Scientist: The target is a carboxypeptidase regulatory-like domain-containing protein from unclassified Geobacteraceae, possibly just one domain of it: MLVLVCLLAAFSSVASETHLLKAKVTDIEGRPLEGAKLFLYDSPVVRRPADFISSLSNRAGQVQVQLPPGKFWVVARYKVDGKYGPLLPGDRHSGEPFEVDMTGQTVEADFAVADIREIGQKKRAGATEAVRLTGRVLDAEGVPVLNSLVFANRSKDITELPDFVSAWTGNDGRFEVYVASDVTYYVGASRQFPIKFQEGSGRLIEIVCGKIDIAMDINLAVQ

The starting minibinder is: SNIEIYYEKRKGKDDDGNELDVELAYRYDKDTDEEIVYIIFEYDGRRYVASADEAEILISLLD

Computed backbone of the complex, before any changes:
């Protein structure tokens, strides 16, 4: 009886030990981001339900989580709509999981989150600086086009899978796509993906990208 | 043409572990040895497109 009670108490004390992870979540310019969460995994395999999830970061971008001893792999996520699920345009992510070792002292780590399209497209653009193409997709009457996407392709010979695509446009017709600098692109819009670009279905705009971001409107022909 | 395109249906999981149907779309350029992969999926009644680089952030693929 007494030995079992002592063992249970000792086991419970050891099993209940936790250590504090303090983090600050920012945008890529270091400005604090409110409303982000940390997702923490006990292995490097992170595309699964997190083992631990923090509360929301505050106005100073600060967030804390208690973790058991051990190694964890951590990402920060920001969901514009506050809903869980796939990241969507405008949502932000810290990228590669960051390894922390919870050995008994408070651990501090900072996370910068960026737009997932920006991260992915800059990664695919390679070592060159990325150029941001922005604007609106408009119809022949100058009205913003909902549920279209912008593509950028290095060749005039547009296949159904272009080099880069934007997210689908919302009601304001706005698009954003990141492409490699010092490259010429042929840019168009489509209501479909995979795109079905046929002669006469729309116009390609030739854009000579240097290193400076480009604002442009794109007219989508009626299909 | 030196561009090869093919499609594949798979199961994926989002960061919350929800299973979803995905379509992978591959473009291979024989001249440059470049591969571009798109992932096409539906969420909350809407269809989305992500490049493979975005998908590495967003969705785990099941074999």
């Amino acid at each position: 009886m007494l030995v079992l009670v002592c063992l249970l108490a000792a086991f419970s004390s050891v099993a209940s030990e936790t250590h504090l992870l303090k983090a600050k979540v920012t945008d890529i310019e270091g400005r604090p981001l409110e409303g982000a969460k940390l997702f923490l995994y006990d292995s490097p395999v992170v595309r699964r339900p997190a083992d631990f999830i923090s509360s929301l970061s505050n106005r100073a971008g600060q967030v804390q989580v208690q973790l058991p001893p051990g190694k964890f792999w951590v990402v920060a996520r920001y969901k514009v709509d506050g809903k869980y699920g796939p990241l969507l345009p405008g949502d932000r992510h810290s990228g590669e999981p960051f390894e922390v070792d919870m050995t008994g002292q408070t651990v501090e780590a900072d996370f910068a989150v960026a737009d997932i399209r920006e991260i992915g497209q800059k990664k695919r653009a390679g070592a060159t600086e990325a150029v941001r193409l922005t604007g609106r997709v408009l119809d022949a009457e100058g009205v913003p086009v909902l549920n279209s996407l912008v593509f950028a392709n290095r060749s005039k010979d547009i296949t159904e899978l272009p080099d880069f695509v934007s997210a689908w446009t919302g009601n304001d017709g706005r698009f954003e796509v990141y492409v490699a600098s010092d490259v010429t692109y042929y840019v168009g819009a489509s209501r479909q993906f995979p795109i079905k670009f046929q002669e006469g279905s729309g116009r390609l705009i030739e854009i000579v990208c240097g290193k400076i971001d480009i604002a442009m409107d794109i007219n989508l022909a009626v299909q | 043409s030196n561009i090869e395109i093919y499609y594949e249906k798979r199961k994926g999981k989002d960061d919350d572990g929800n299973e979803l149907d995905v379509e992978l779309a591959y473009r291979y350029d024989k001249d440059t040895d470049e591969e571009i992969v798109y992932i096409i999926f539906e969420y909350d009644g809407r269809r989305y497109v992500a490049s493979a680089d975005e998908a590495e952030i967003l969705i785990s693929l099941l074999d």

All structures and binding effects here are computed, not measured. What does p.Tyr48Gln do?

Colleague: It ranks better and becomes the parent. Either side chain, on a binder strand, rests against target Leu88, so that contact doesn't explain the gain. The benefit may be indirect: binder Arg46 adds a hydrogen bond to target Asn147, and binder Glu54 meets target Ile116.

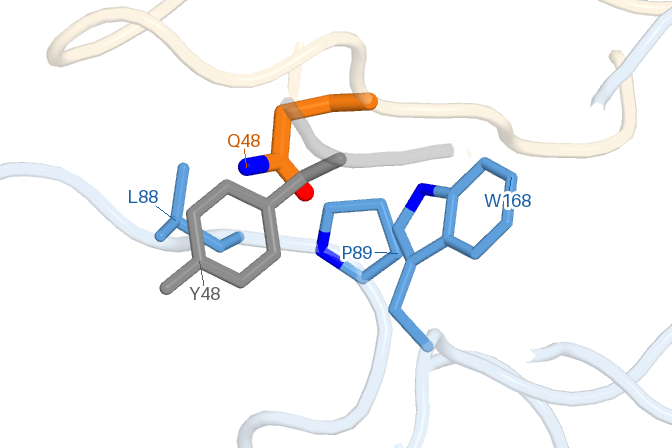
The p.Tyr48Gln swap near target Leu88, Pro89 and Trp168, with the old side chain gray, the new one orange and target residues blue. Throughout, dashed lines are the polar contacts of just the one model drawn; some don't hold up in repeat predictions, and the text doesn't count them.

Scientist: And p.Glu56Gln, in the binder's helix?

Colleague: The ranking hardly moves, so the parent stays. Removing the charge ends a salt bridge with target Lys123, while the backbone now hydrogen-bonds to target Arg47. That bridge seems dispensable.

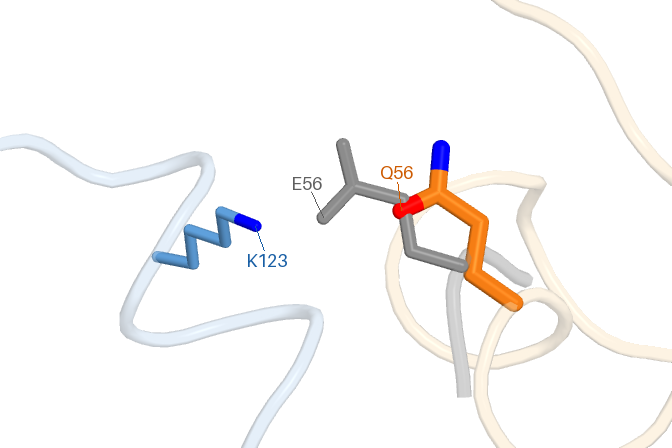
The p.Glu56Gln swap beside target Lys123.

Scientist: What about p.Glu54Ala?

Colleague: That is a predicted loss. Binder Glu54 lies against Ile116 and Arg117 in a target helix, pairing with the arginine's charge. Alanine only grazes target Ile116 and Gly120, probably lacking both the reach and the charge this spot favors.

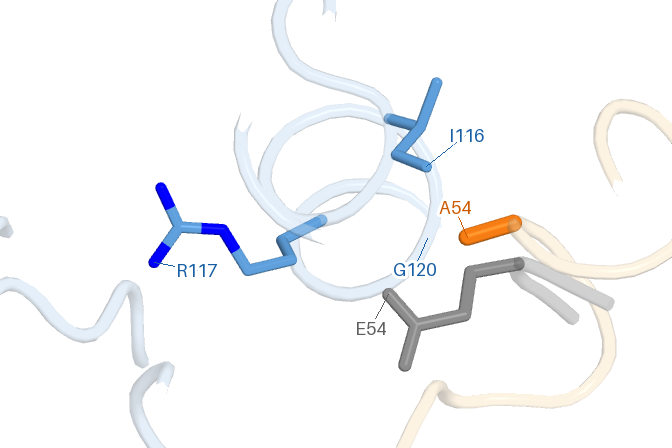
The p.Glu54Ala swap with target Ile116, Arg117 and Gly120.

Scientist: Next door, p.Asp53Glu?

Colleague: This mutant ranks better and is the new parent. Aspartate already touches target Gly120 and Lys123, but glutamate, one carbon longer, also forms a salt bridge with target Arg124. That arginine now hydrogen-bonds to binder Tyr38 and the Val37 backbone too, suggesting that the longer acid holds it in place.

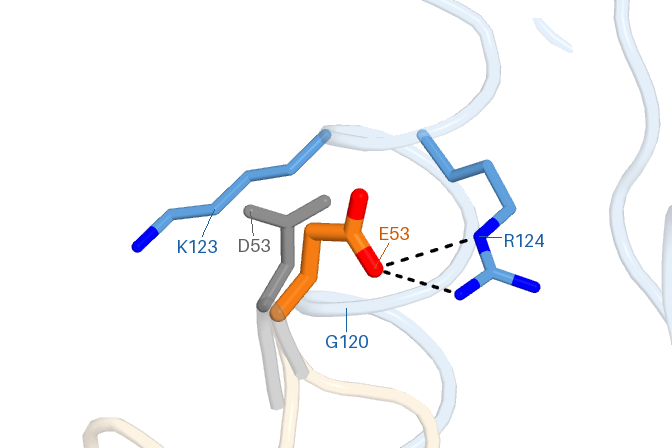
The p.Asp53Glu swap with target Gly120, Lys123 and Arg124.

Scientist: How does p.Glu54Asn fare?

Colleague: It ranks worse. Like alanine, asparagine loses the bridge to target Arg117 and only brushes the target helix. The binder's hydrogen bonds to target Arg124 also disappear. Apparently a short polar side chain cannot replace this glutamate.

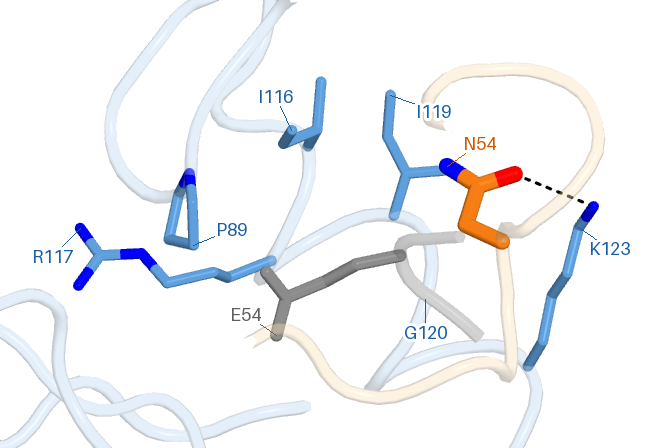
The p.Glu54Asn swap near target Ile116, Arg117 and Gly120.

Scientist: What happens with p.Asp29Asn + p.Ile40Phe + p.Arg47Lys?

Colleague: A large predicted loss. Binder position 29 has no lasting target contact either way, and Phe40 covers target Phe193 and Pro194 as isoleucine does. Binder Lys47 keeps its backbone bond to target Trp168 but lacks arginine's hydrogen bond to the target Phe193 backbone. That, or phenylalanine's bulk, could matter, but the swaps can't be separated.

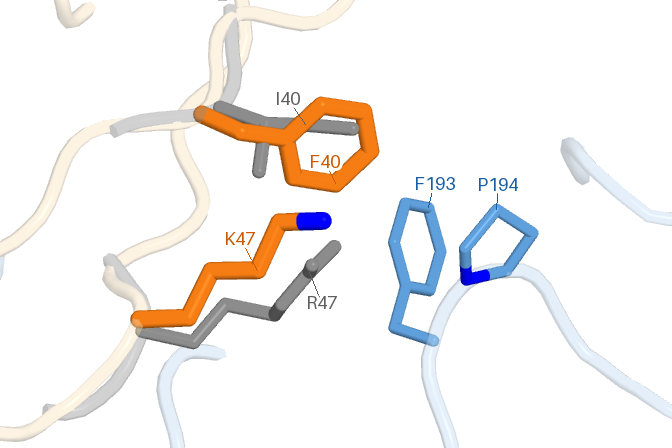
The p.Ile40Phe and p.Arg47Lys swaps with target Phe193 and Pro194.

Scientist: And p.Ile57Tyr?

Colleague: There is no clear predicted change. Both side chains, on the binder's helix, sit against target His93, Ile116 and Ile119, though a backbone bond to target Arg47 goes. The patch seems to accept a ring without rewarding it, and the parent keeps isoleucine.

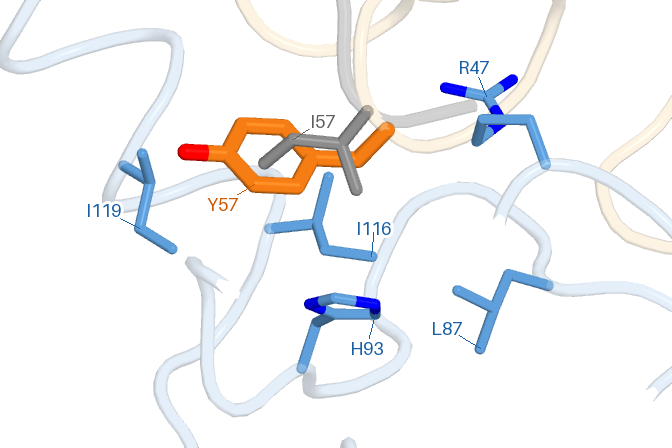
The p.Ile57Tyr swap near target His93, Ile116 and Ile119.

Scientist: How about p.Ser1Ile + p.Glu53Leu + p.Ser60Ala?

Colleague: Together they rank worse. Binder position 1 makes no stable contact, and Ala60 cannot form serine's hydrogen bond to target Arg47. Binder Leu53 still touches target Arg124 but cannot pair with its charge, and the bonds from binder Val37 and Tyr38 to that arginine vanish. Losing the acid is a plausible cause, though not an isolated one.

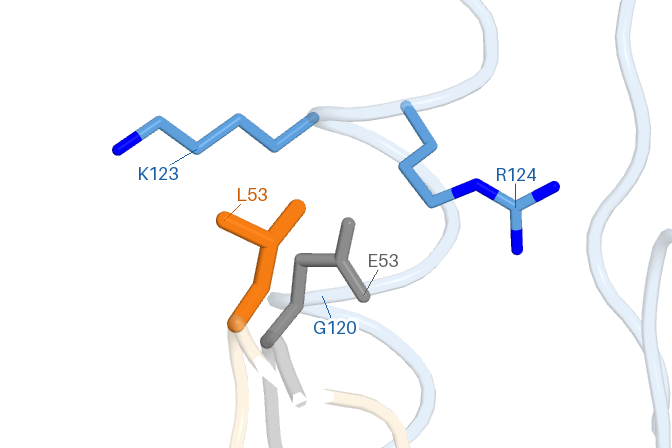
The p.Glu53Leu swap with target Gly120, Lys123 and Arg124.

Scientist: What comes of p.Asp15Tyr + p.Tyr38Val + p.Leu58Asn?

Colleague: The mutant ranks about level and isn't kept. In a binder loop, Tyr15 trades salt bridges with target Arg47 and Arg77 for contact with target Phe39, Arg77 and Leu87. Binder Val38 gives up tyrosine's broad contacts, just skimming target Phe193. Binder Asn58 has less nonpolar contact than leucine but hydrogen-bonds to the target Leu87 backbone. Gains and losses may cancel.

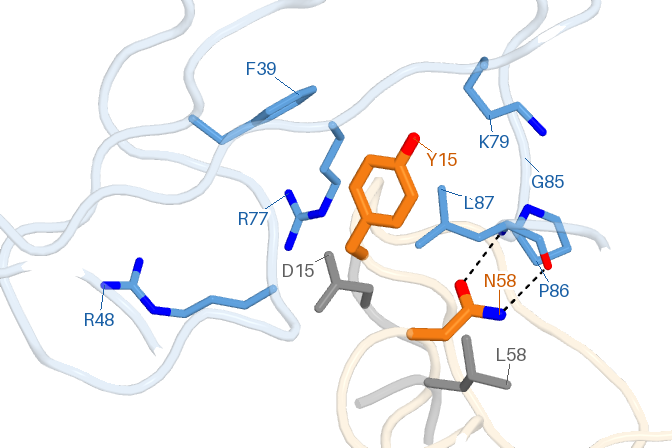
The p.Asp15Tyr and p.Leu58Asn swaps near target Phe39, Arg77, Pro86 and Leu87.

Scientist: Then p.Tyr38Leu on its own?

Colleague: It ranks far worse. From its binder strand, Tyr38 touches target Leu161, Val165 and Phe193, and hydrogen-bonds to target Arg124 and the backbone of Pro162 and Asp163. Leucine retains only the Leu161 contact. That probably hurts, but the contacts don't fully explain why valine is tolerated alongside two other swaps.

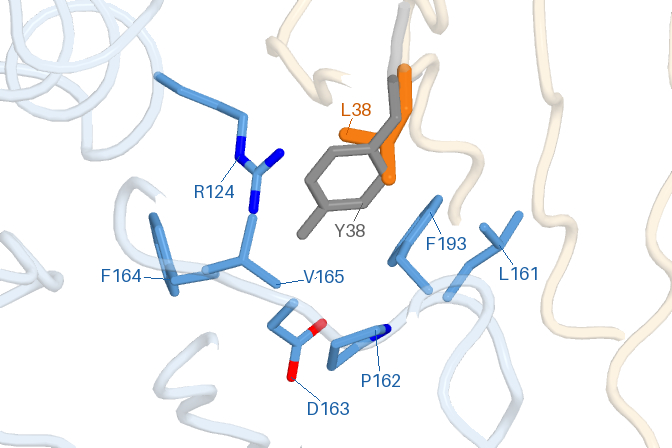
The p.Tyr38Leu swap among target Arg124, Leu161, Pro162, Asp163, Val165 and Phe193.

Scientist: And p.Asp15Tyr alone?

Colleague: It is predicted to be roughly neutral, so the parent stands. The salt bridges go, but the ring lies against target Arg47, Arg77 and Leu87, and the residue hydrogen-bonds to target His93 and the Arg48 backbone. These contacts may make up for the missing charge.

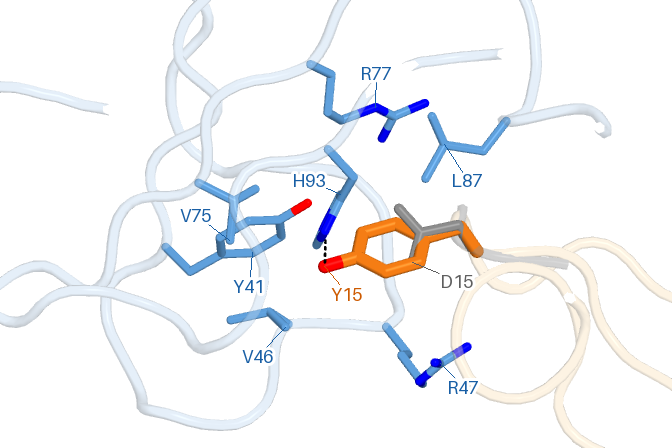
The p.Asp15Tyr swap near target Arg47, Arg77, Leu87 and His93.

Scientist: What does p.Tyr38Trp do?

Colleague: It ranks much like the parent, which keeps tyrosine. Tryptophan covers the same target surface plus Phe164 and still bonds to the target Pro162 backbone, though not to Arg124 or Asp163. A large ring with a hydrogen-bond donor seems able to stand in here.

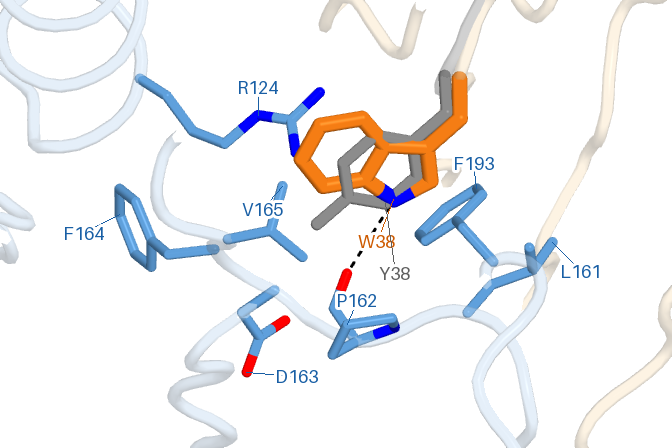
The p.Tyr38Trp swap among target Arg124, Leu161, Pro162, Phe164, Val165 and Phe193.

Scientist: And p.Asn2Asp + p.Arg47Ile + p.Ser51Val?

Colleague: The combination brings a predicted loss. Binder position 2 has no persistent contact, and Val51 presses on target Arg124, which loses its bond to the binder Val37 backbone. Binder Ile47, like lysine earlier, lacks the bond to the target Phe193 backbone. Both mutants hint that arginine is useful there, but neither isolates it.

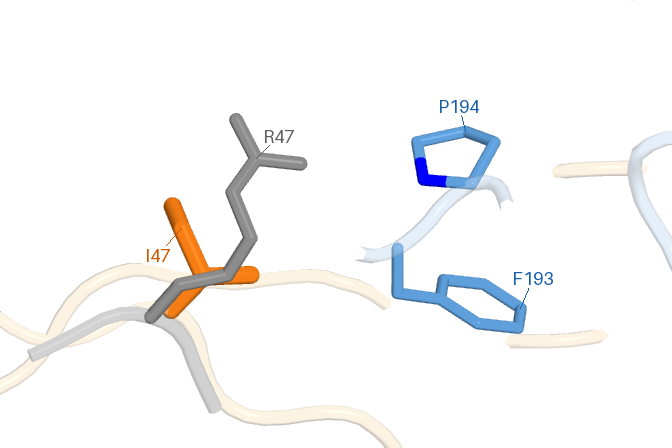
The p.Arg47Ile swap near target Phe193 and Pro194.

Scientist: What about p.Asp15Asn + p.Ile57Tyr + p.Leu58Ser?

Colleague: This is a predicted gain, and all three carry forward. Binder Asn15 replaces its salt bridges with a hydrogen bond to target Arg77 and contact with Phe39. Binder Tyr57 now hydrogen-bonds to target Lys123, and binder Ser58 sheds nonpolar contacts but bonds to the target Leu87 backbone. Tyr57 alone makes no clear difference, so the gain probably involves the other swaps or their combination.

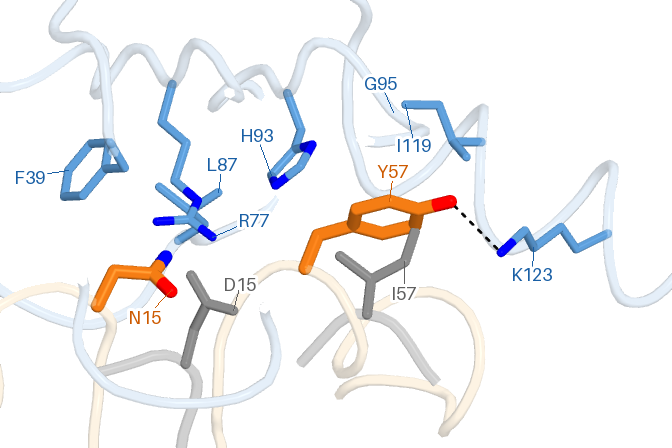
The p.Ile57Tyr and p.Asp15Asn swaps with target Phe39, Arg77, His93, Ile119 and Lys123.

Scientist: How does p.Ile5Tyr compare with that parent?

Colleague: It ranks about the same and is left behind. On the binder's first strand, tyrosine keeps isoleucine's contacts with target Glu160 and Leu161 and adds a hydrogen bond to Thr159. That bond may be worth little more than the ones it replaces with water.

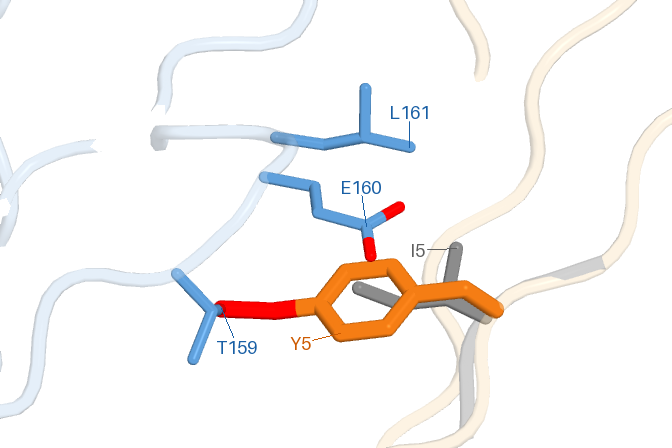
The p.Ile5Tyr swap with target Thr159, Glu160 and Leu161.

Scientist: And p.Glu53Asp?

Colleague: The reversal ranks worse. Aspartate touches target Arg124 without forming the salt bridge, and binder Val37 and Tyr38 lose their bonds to that arginine. Since the charge is unchanged, reach appears to be what counts.

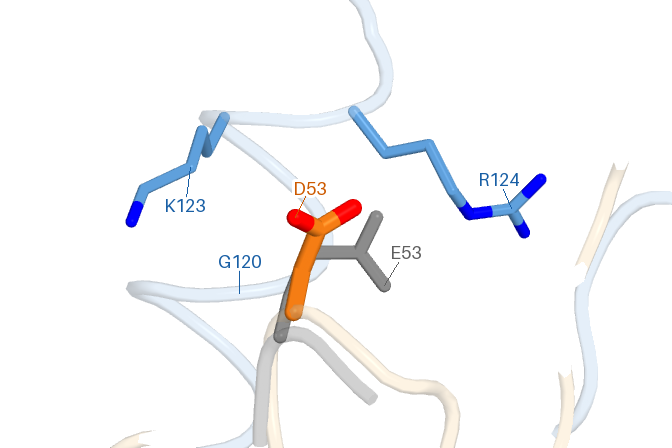
The p.Glu53Asp swap with target Gly120, Lys123 and Arg124.

Scientist: Which design comes out best overall?

Colleague: The one carrying p.Asp15Asn + p.Tyr48Gln + p.Asp53Glu + p.Ile57Tyr + p.Leu58Ser. It ranks far better than the start, with a confidently predicted interface: SNIEIYYEKRKGKDNDGNELDVELAYRYDKDTDEEIVYIIFEYDGRRQVASAEEAEYSISLLD

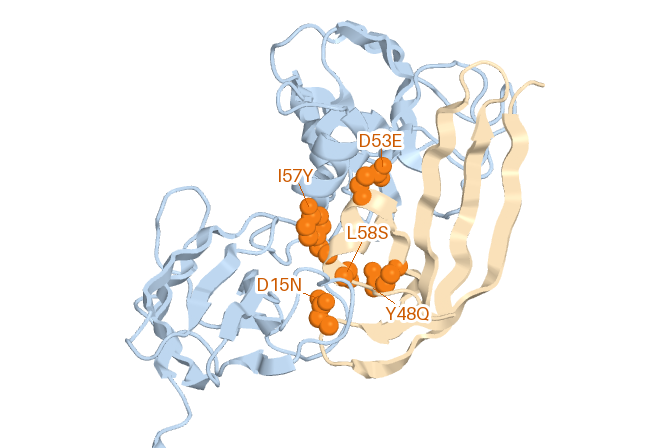
The final complex, with the target pale blue, the binder pale orange and side chains that differ from the start as orange spheres.

Scientist: So what does this target want from a binder?

Colleague: The predictions favor glutamates at binder positions 53 and 54, long enough to pair with target Arg124 and Arg117. At binder position 38 they favor tyrosine or tryptophan, spanning target Leu161, Val165 and Phe193 while bonding to nearby backbone. Glutamine is preferred to tyrosine at binder position 48. Binder Asn15, Tyr57 and Ser58 help as a set, offering hydrogen bonds to target Arg77, Lys123 and the Leu87 backbone. Keeping binder Arg47 and Ile40 against target Phe193 looks prudent, though that evidence comes only from combined swaps.

The changes predicted to cost binding are shortening or neutralizing those two glutamates and putting leucine at binder position 38. Charge seems less important at binder positions 15 and 56, and an added ring alone at 5, 15 or 57 brings no clear predicted gain.